# A minibinder on the strand and helices of a VOC family protein

The surface this binder covered was an exposed β-strand and an adjoining helical patch on a VOC family protein from Gammaproteobacteria. The strand offered backbone hydrogen bonds, while the patch presented leucines bordered by polar side chains. All the structures and binding outcomes described here were computed rather than measured.

Target sequence: MANWQQNEQLADITADLPRFSDALQRFTARLGLEIAGLDADHISLRCHQNTTAERWRRGLEQCGTLLSENMINGRPICLFKLAEPVCVAHWRFHIVELPWPGEKRYPHEGWEHIEIVLPGDPATLNARALALLADDGLSQPGIVVKTSSPKGEHERLPNPTLAVTDGSVTVKFHPWSIEQIVASEQADT

Starting binder, 63 residues: NEVEIPLSALGPEARRVMRERGMSLAQVFVAFSEAELRRLVREFSPVIRRYVRRQRREAGLPQ

The predicted pose of the binder on its target:
């Protein structure tokens, strides 16, 4: 497996990593989020064109293995496990999420978010995530909180999430590791 | 149930209630009256009101 940082198809996301790392660490500092003890299990990209997603897919397939591909709102979302990790702060991300572009346009093409695992009762995920944020961070302008929870459908694992973003980078919290989610999806097939 | 609001709209009381009662943000919007929500959030904006109405509709509650 080749190192993703040496792959020509991925040169732009390689060049983007210092920006994302700096922006993410400044954002977590603004939130008062103590990250040293937190476990994050994957990192995600955003792009604006299908052709960019297709190029990144080709590069990622040369540097790792496809773990899953799901259709969400009419577009693919792929997960890759890389031989060499994407390193941000103390985290070593072996799992990269690649969604094709949808209707929402992100301001930046490249790295956009990380996902932190908060194991425990899914019903309390929102409260547990918010408890990690400093009171001063909650008053800062320009930060949006977003929650998502599957409604009472035939979901295998209840997977509520909470995300906070400054518009440039996003931190997401979820109760299950991405490997647990992928395993539950594959058990259906 | 998707909620998207400014983080600053969440005051210390909303966080306390969520923590003490084990509630998600979406559940807070359906569990409390509008008068109670006006005390729990820092600013009860049209955006917040729209999310409250959406969550109540999805839960089968009166608008």
């Amino acid at each position: 497996m080749a190192n993703w940082q040496q792959n020509e198809q991925l040169a732009d996301i390689t060049a983007d990593l210092p920006r994302f790392s700096d922006a993410l660490q400044r954002f977590t500092a603004r939130l008062g989020l103590e990250i040293a003890g937190l476990d994050a299990d994957h990192i995600s990209l955003r792009c604006h064109q299908n052709t960019t997603a297709e190029r990144w897919r080709r590069g990622l397939e040369q540097c790792g293995t496809l773990l899953s591909e799901n259709m969400i709102n009419g577009r693919p979302i792929c997960l890759f496990k890389l031989a060499e990790p994407v390193c941000v702060a103390h985290w070593r991300f072996h799992i990269v999420e690649l969604p094709w572009p949808g209707e929402k346009r992100y301001p930046h093409e490249g790295w956009e978010h990380i996902e932190i695992v908060l194991p425990g009762d899914p019903a309390t995920l929102n409260a547990r995530a918010l408890a990690l944020l400093a009171d001063d961070g909650l008053s800062q302008p320009g930060i949006v909180v977003k929650t998502s929870s599957p409604k009472g459908e035939h979901e295998r694992l209840p997977n509520p999430t909470l995300a906070v973003t400054d518009g440039s980078v996003t931190v997401k919290f979820h109760p299950w590791s991405i490997e647990q989610i992928v395993a539950s999806e594959q058990a259906d097939t | 149930n998707e909620v998207e609001i400014p983080l600053s709209a969440l005051g210390p009381e909303a966080r306390r209630v969520m923590r003490e009662r084990g509630m998600s943000l979406a559940q807070v919007f359906v569990a409390f009256s509008e008068a109670e929500l006006r005390r729990l959030v820092r600013e009860f904006s049209p955006v917040i009101r729209r999310y409250v109405r959406r969550q109540r509709r999805e839960a089968g509650l009166p608008q």

The binder's first strand paired with the target's, with binder N1, V3 and I5 bonded to the backbones of target S149, T147 and V145. The following loop and first helix covered target L130, D135 and L138, and binder L25, in the second helix, reached target N126 and T147. A script chose the mutations, making each mutant from the best design so far.

## The paired strands and the patch beside them

S8R changed a binder loop serine that made a backbone hydrogen bond with target L138 and rested against S139. Predicted binding rose, and S8R was carried forward. The arginine kept both contacts and also reached target P141, so its longer side chain may have helped by covering more of the rim of the site.

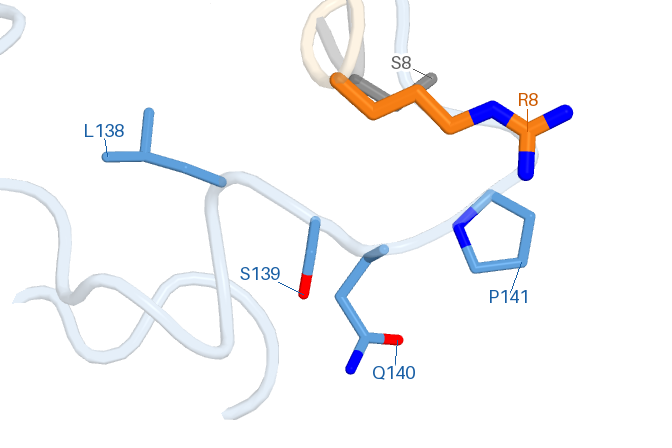
S8R beside target L138, S139 and P141, with the old side chain gray, the new one orange and the target's residues blue. These views use one predicted model apiece and draw its polar contacts as dashes; the text goes by what most predictions agree on, which may be fewer bonds.

V3S altered the binder's strand where valine was hydrogen bonded to the backbone of target T147. The prediction classed this mutant as strongly affinity-reducing, and gave it no reliable position on the target. Serine has the same backbone groups, but probably lacked the β-branched valine's tendency to hold them in an extended strand.

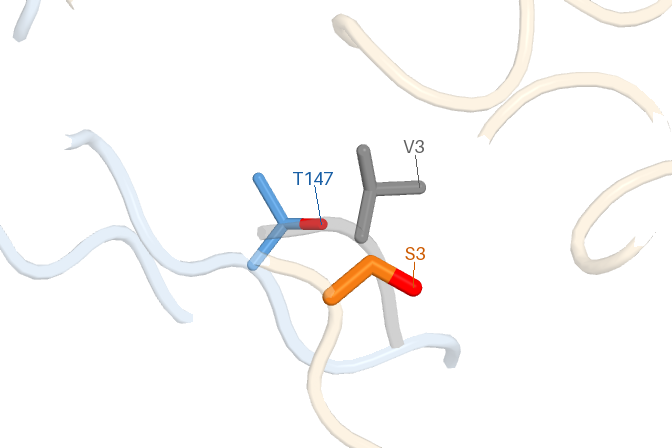
V3S opposite target T147.

M18Y replaced a methionine in the binder's first helix that lay against target N126 and L130. It made for a far worse predicted binder. No bound arrangement could be trusted, but a rigid aromatic ring may have been unable to follow a surface to which the flexible methionine could adapt.

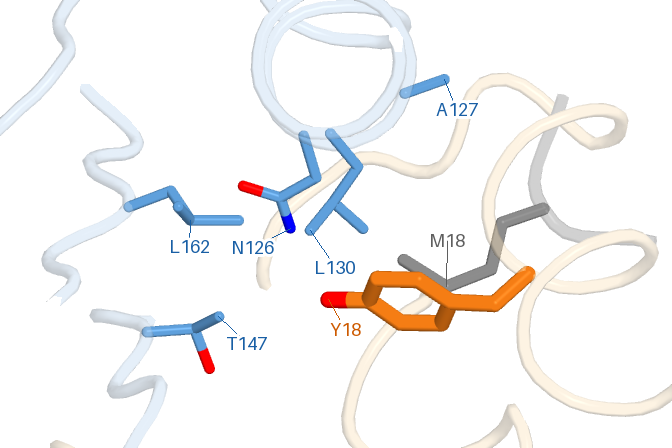
M18Y near target N126, A127 and L130.

L7M changed the binder loop leucine that sat among target L133, L138, I143, V145 and V164 and bonded to the backbone of I143. The computed affinity was severely compromised, and the binder's placement became uncertain. Both residues are hydrophobic, which suggested a problem of shape, perhaps methionine's longer reach.

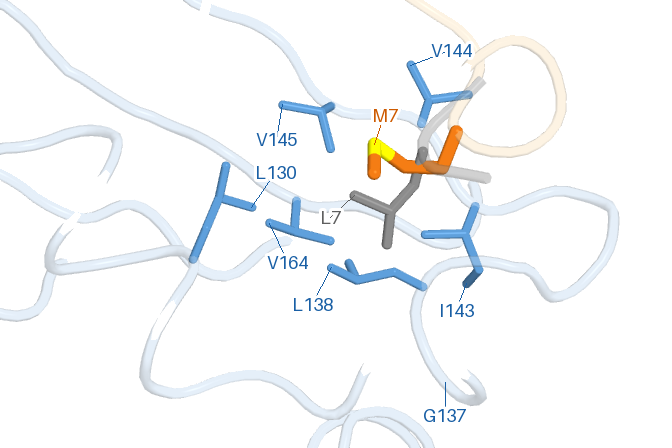
L7M among target L138, I143, V145 and V164.

E4D and R42V came together. Binder E4, in the strand, lay across target V144 and K146, while R42, in a later loop, had no lasting target contact. In the modelled complex, this mutant bound much less favorably than the best design so far. D4 kept both neighbors and gained a salt bridge to K146, and V42 made no stable contact. However, binder V3 lost its backbone bond to target T147, and binder I5 and R8 lost their packing against target V145 and P141. Aspartate is a poor strand former and may have disturbed the pairing, although the two mutations were not separated.

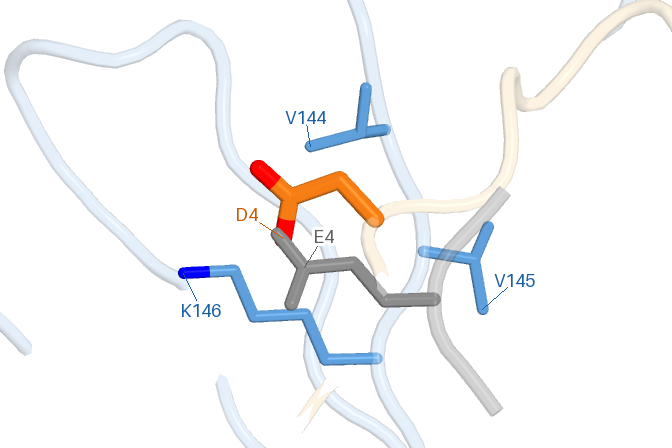
E4D beside target V144, V145 and K146.

R15F replaced an arginine in the binder's first helix that formed a salt bridge with target D135 and leaned on L138. Predicted binding dropped sharply, with no well-defined complex. Phenylalanine might suit a neighboring leucine, but it cannot pair with an aspartate, and the missing charge was a plausible cause.

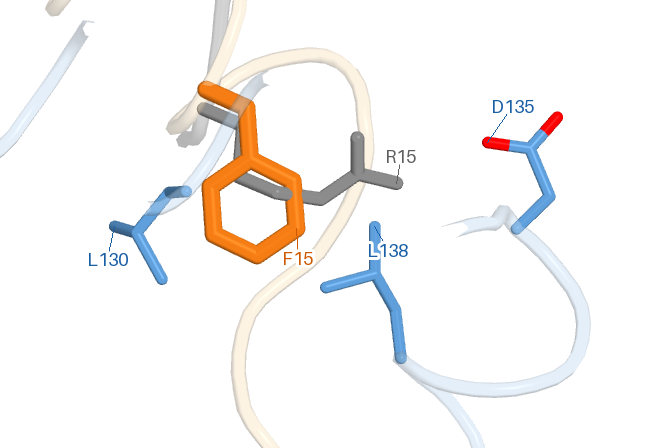
R15F near target L130, D135 and L138.

E4F put an aromatic ring in place of the binder glutamate lying over target V144 and K146. This mutation was computed to be strongly affinity-reducing. Its contacts could not be assigned, but glutamate may have offered a combination of reach and negative charge that suited the nearby lysine.

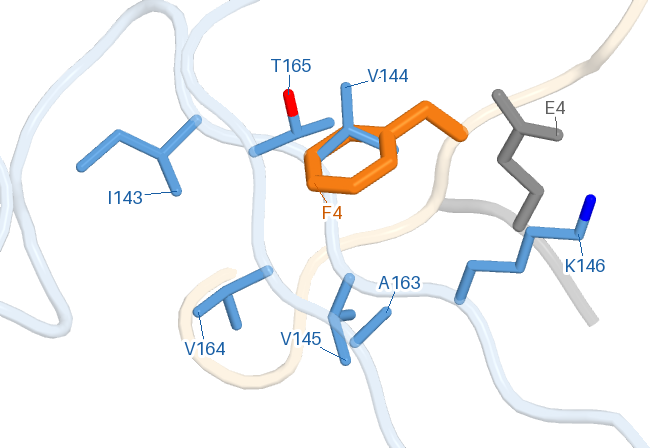
E4F laid onto the earlier design's pose, beside target V144, K146 and T165.

## The binder's loops and the helical patch

R8H and R42G changed separate binder loops. R8 bonded to the backbone of target L138 and touched S139 and P141, whereas R42 had no regular partner on the target. Together they made for a much poorer predicted binder, without a convincing docked position. Histidine's shorter reach or glycine's added flexibility could have been responsible.

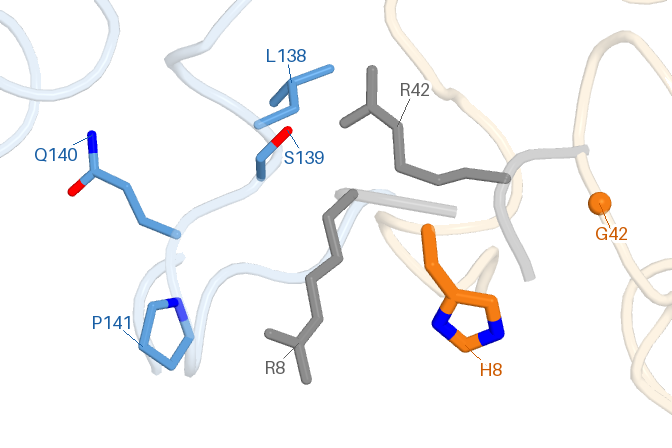
The R8H and R42G mutant, with target L138, S139 and P141.

R15V and G22W changed the binder arginine that contacted target D135 and L138, along with a loop glycine that only grazed target A123 and T124. The expected affinity was badly compromised, and no dependable complex emerged. Valine could not supply the salt bridge and tryptophan added considerable bulk, but this mutant alone could not apportion the loss.

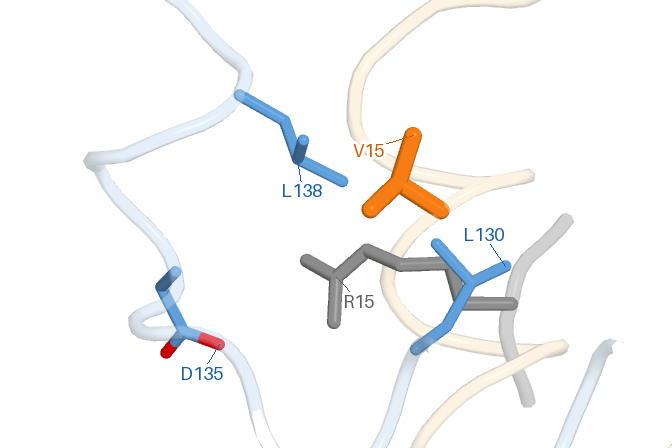
R15V near target L130, D135 and L138.

S24L replaced the serine just before the binder's second helix, where it touched target N126. As modelled, the mutant bound far less favorably than the best design so far and could not be placed with confidence. Serines in such positions often cap a helix, which a leucine side chain cannot do, so the cost may have lain partly in the binder's own fold.

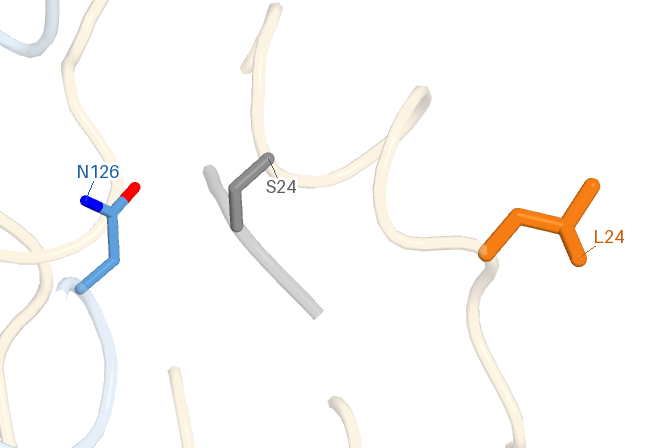
S24L laid onto the earlier design's pose, next to target N126.

G22W was then made alone, at the binder glycine that brushed target A123 and T124. Predicted binding fell steeply, leaving no clear binding mode. Tryptophan was therefore enough to cause a large loss without R15V. The turn after the first helix may have needed glycine's backbone freedom, or had little room for a side chain.

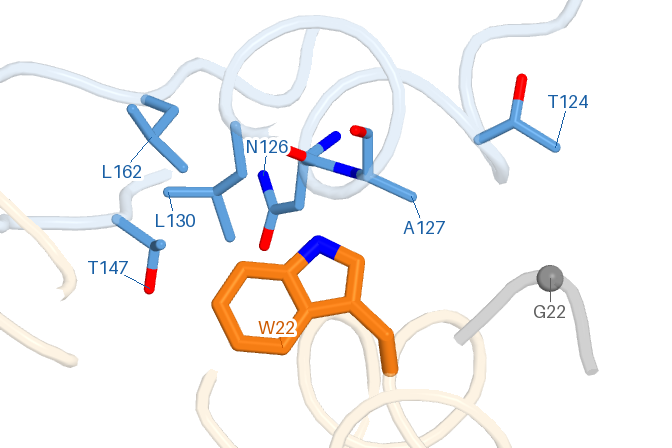
G22W laid onto the earlier design's pose, near target T124, N126 and A127.

M23T and L25F flanked the binder's S24. M23 made only glancing contact with target A123 and N126, while L25 hydrogen bonded through its backbone to N126 and rested on target T147. The pair was classed as greatly reducing predicted affinity, and the bound geometry was unresolved. A branched residue might have strained the turn, or the ring might have crowded T147, but neither was tested alone.

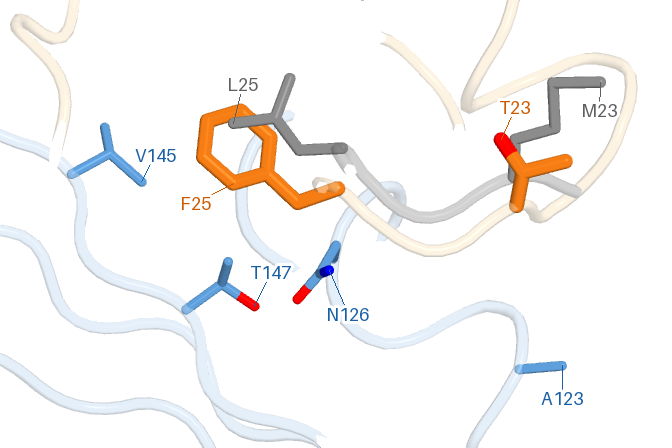
M23T and L25F with target A123, N126, V145 and T147.

## The strand and the hydrophobic cluster at its end

V3I added a carbon to the binder strand residue paired with target T147. It made for a better predicted binder and was kept alongside S8R. I3 made the same backbone hydrogen bond and nothing new, so the contacts did not explain the gain. Taken with V3S, the result suggested a preference for a hydrophobic, β-branched residue that supports the strand.

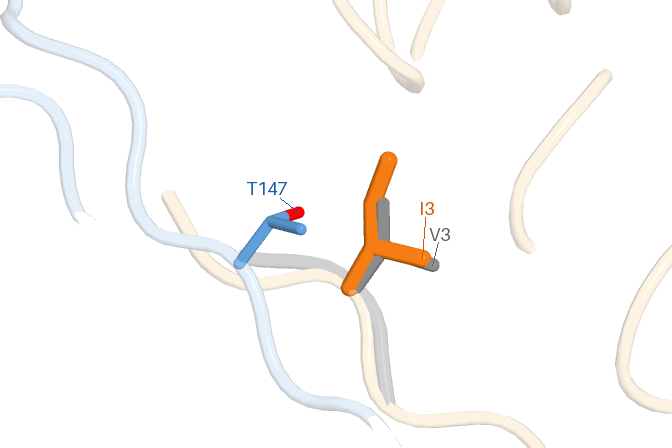
V3I opposite target T147.

L10N replaced a binder loop leucine that nestled against target L130. The modelled affinity was heavily compromised, with no credible placement on the target. Asparagine is close to leucine in size, but its amide is costly to bury without hydrogen bond partners and probably made a poor match for L130.

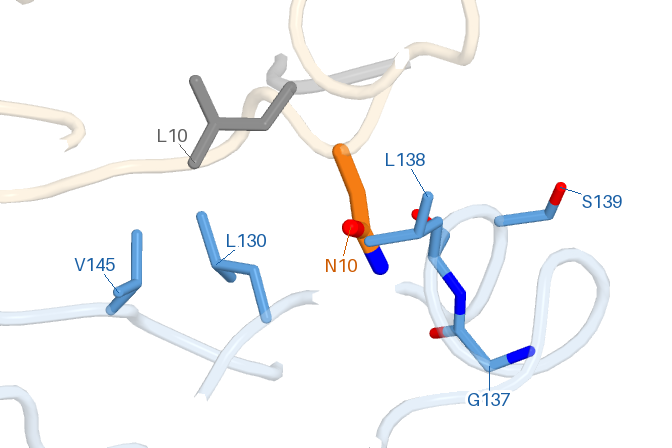
L10N laid onto the earlier design's pose, near target L130, L138 and V145.

L7M was tried again, now with I3 in the binder. The leucine still contacted target L133, L138, I143, V145 and V164. In the computed complex, the mutant bound far less favorably than the best design so far. Its position was again undetermined, suggesting that the change in the strand had not made methionine any easier to accommodate.

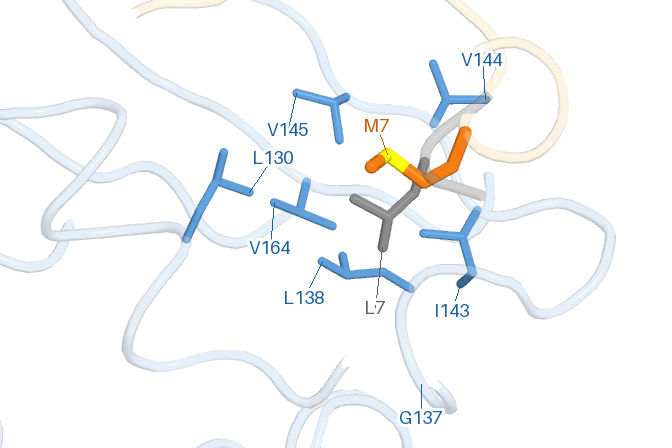
L7M among target L130, L138, I143 and V145.

R8G and G22A removed a side chain from one binder loop and added a methyl group to another. R8 at this stage bonded to target L138 and touched S139, and G22 skimmed target A123 and T124. Predicted binding dropped a long way, and no reliable complex was found. Glycine may have loosened the first loop, or alanine may have hindered the later turn.

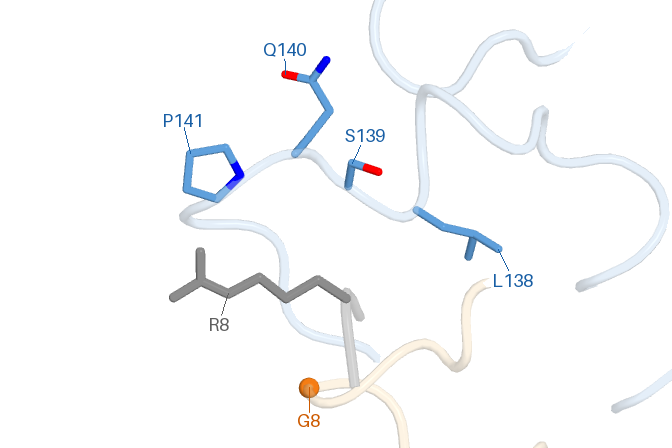
R8G laid onto the earlier design's pose, beside target L138, S139 and P141.

L7A and Y51E were introduced together. Binder L7 sat in the cluster of target L133, L138, I143, V145 and V164, while Y51, in the fourth helix, had no persistent target contact. The mutant was predicted to be affinity-enhancing, and both mutations were retained. A7 kept the backbone bond to target I143 and touched L138, I143 and V144, while E51 found no stable target partner.

Elsewhere, binder L10 gained a contact with target V145 as binder I5 lost its own. Binder P12 came against target D135, and binder R42 formed a salt bridge with the same aspartate. The smaller residue at position 7 may have let the loop settle differently, but E51 could also have acted through the binder's fold or charge, so neither could take sole credit.

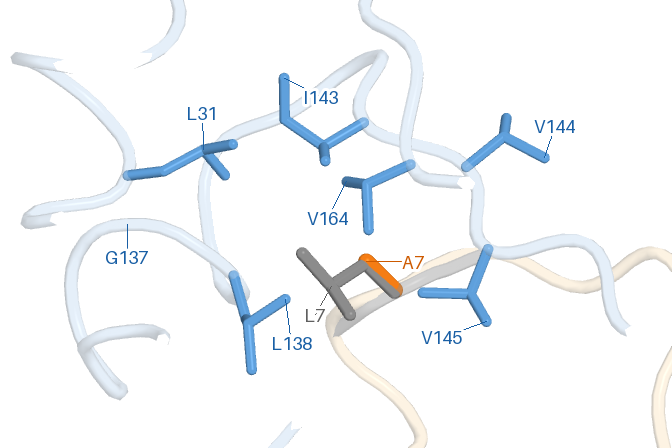
L7A beside target L138, I143 and V144.

A7F placed a ring where the binder's alanine touched target L138, I143 and V144. It made for a far worse predicted binder and was not kept. F7 retained the backbone bond to I143 and contacted target L133, L138, I143 and V145. However, binder R8 lost its backbone bond to target L138, binder R15 lost its packing there, and binder L10 left target V145. The ring appeared to reach into the cluster at the cost of displacing its neighbors.

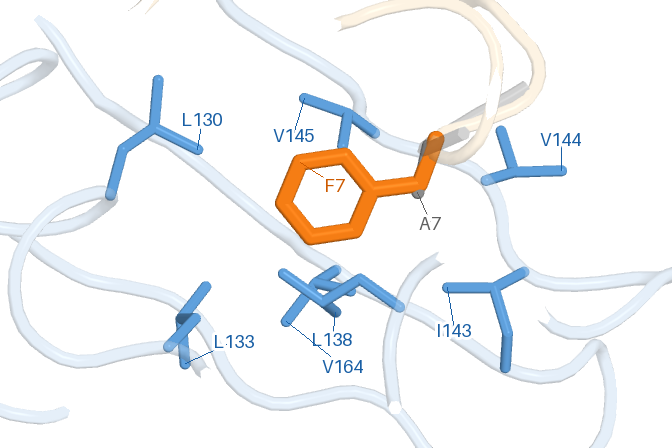
A7F among target L133, L138, I143 and V145.

## The whole interface

The best design overall carried V3I, L7A, S8R and Y51E. It was predicted to bind far better than the starting design, with a confidently modelled interface.

Final sequence: NEIEIPARALGPEARRVMRERGMSLAQVFVAFSEAELRRLVREFSPVIRREVRRQRREAGLPQ

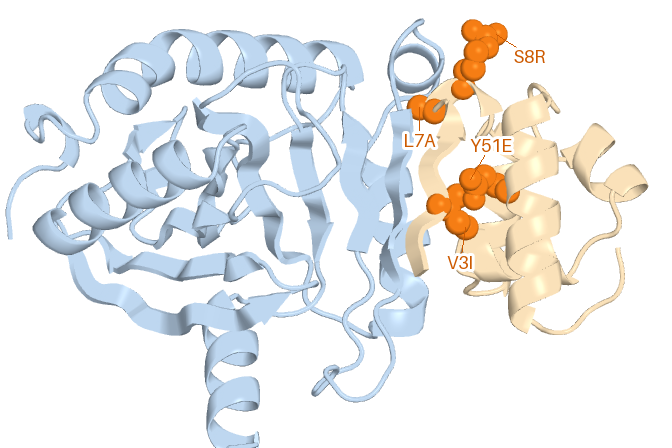
The final complex, with the target pale blue, the binder pale orange and the side chains that differ from the start as orange spheres.

The predictions favored a binder whose positions 1, 3, 5, 7 and 8 made backbone hydrogen bonds to target S149, T147, V145, I143 and L138. Along this stretch they preferred a β-branched hydrophobic residue at 3, glutamate at 4 and arginine at 8. At 7, alanine did best, though only tested alongside E51, while methionine and phenylalanine were strongly disfavored.

Over the helical patch, they favored hydrophobic binder L10 and M18 against target L130, and positive charge from binder R15, eventually joined by R42, at target D135. They also favored keeping the binder's small G22 and S24 in the turn that led L25 to target N126 and T147. The changes to avoid, on these predictions, were aromatic rings at 4, 7, 15, 18 or 22, small polar residues at 3 or 10, and any new side-chain contact that came at the expense of the backbone hydrogen bonds.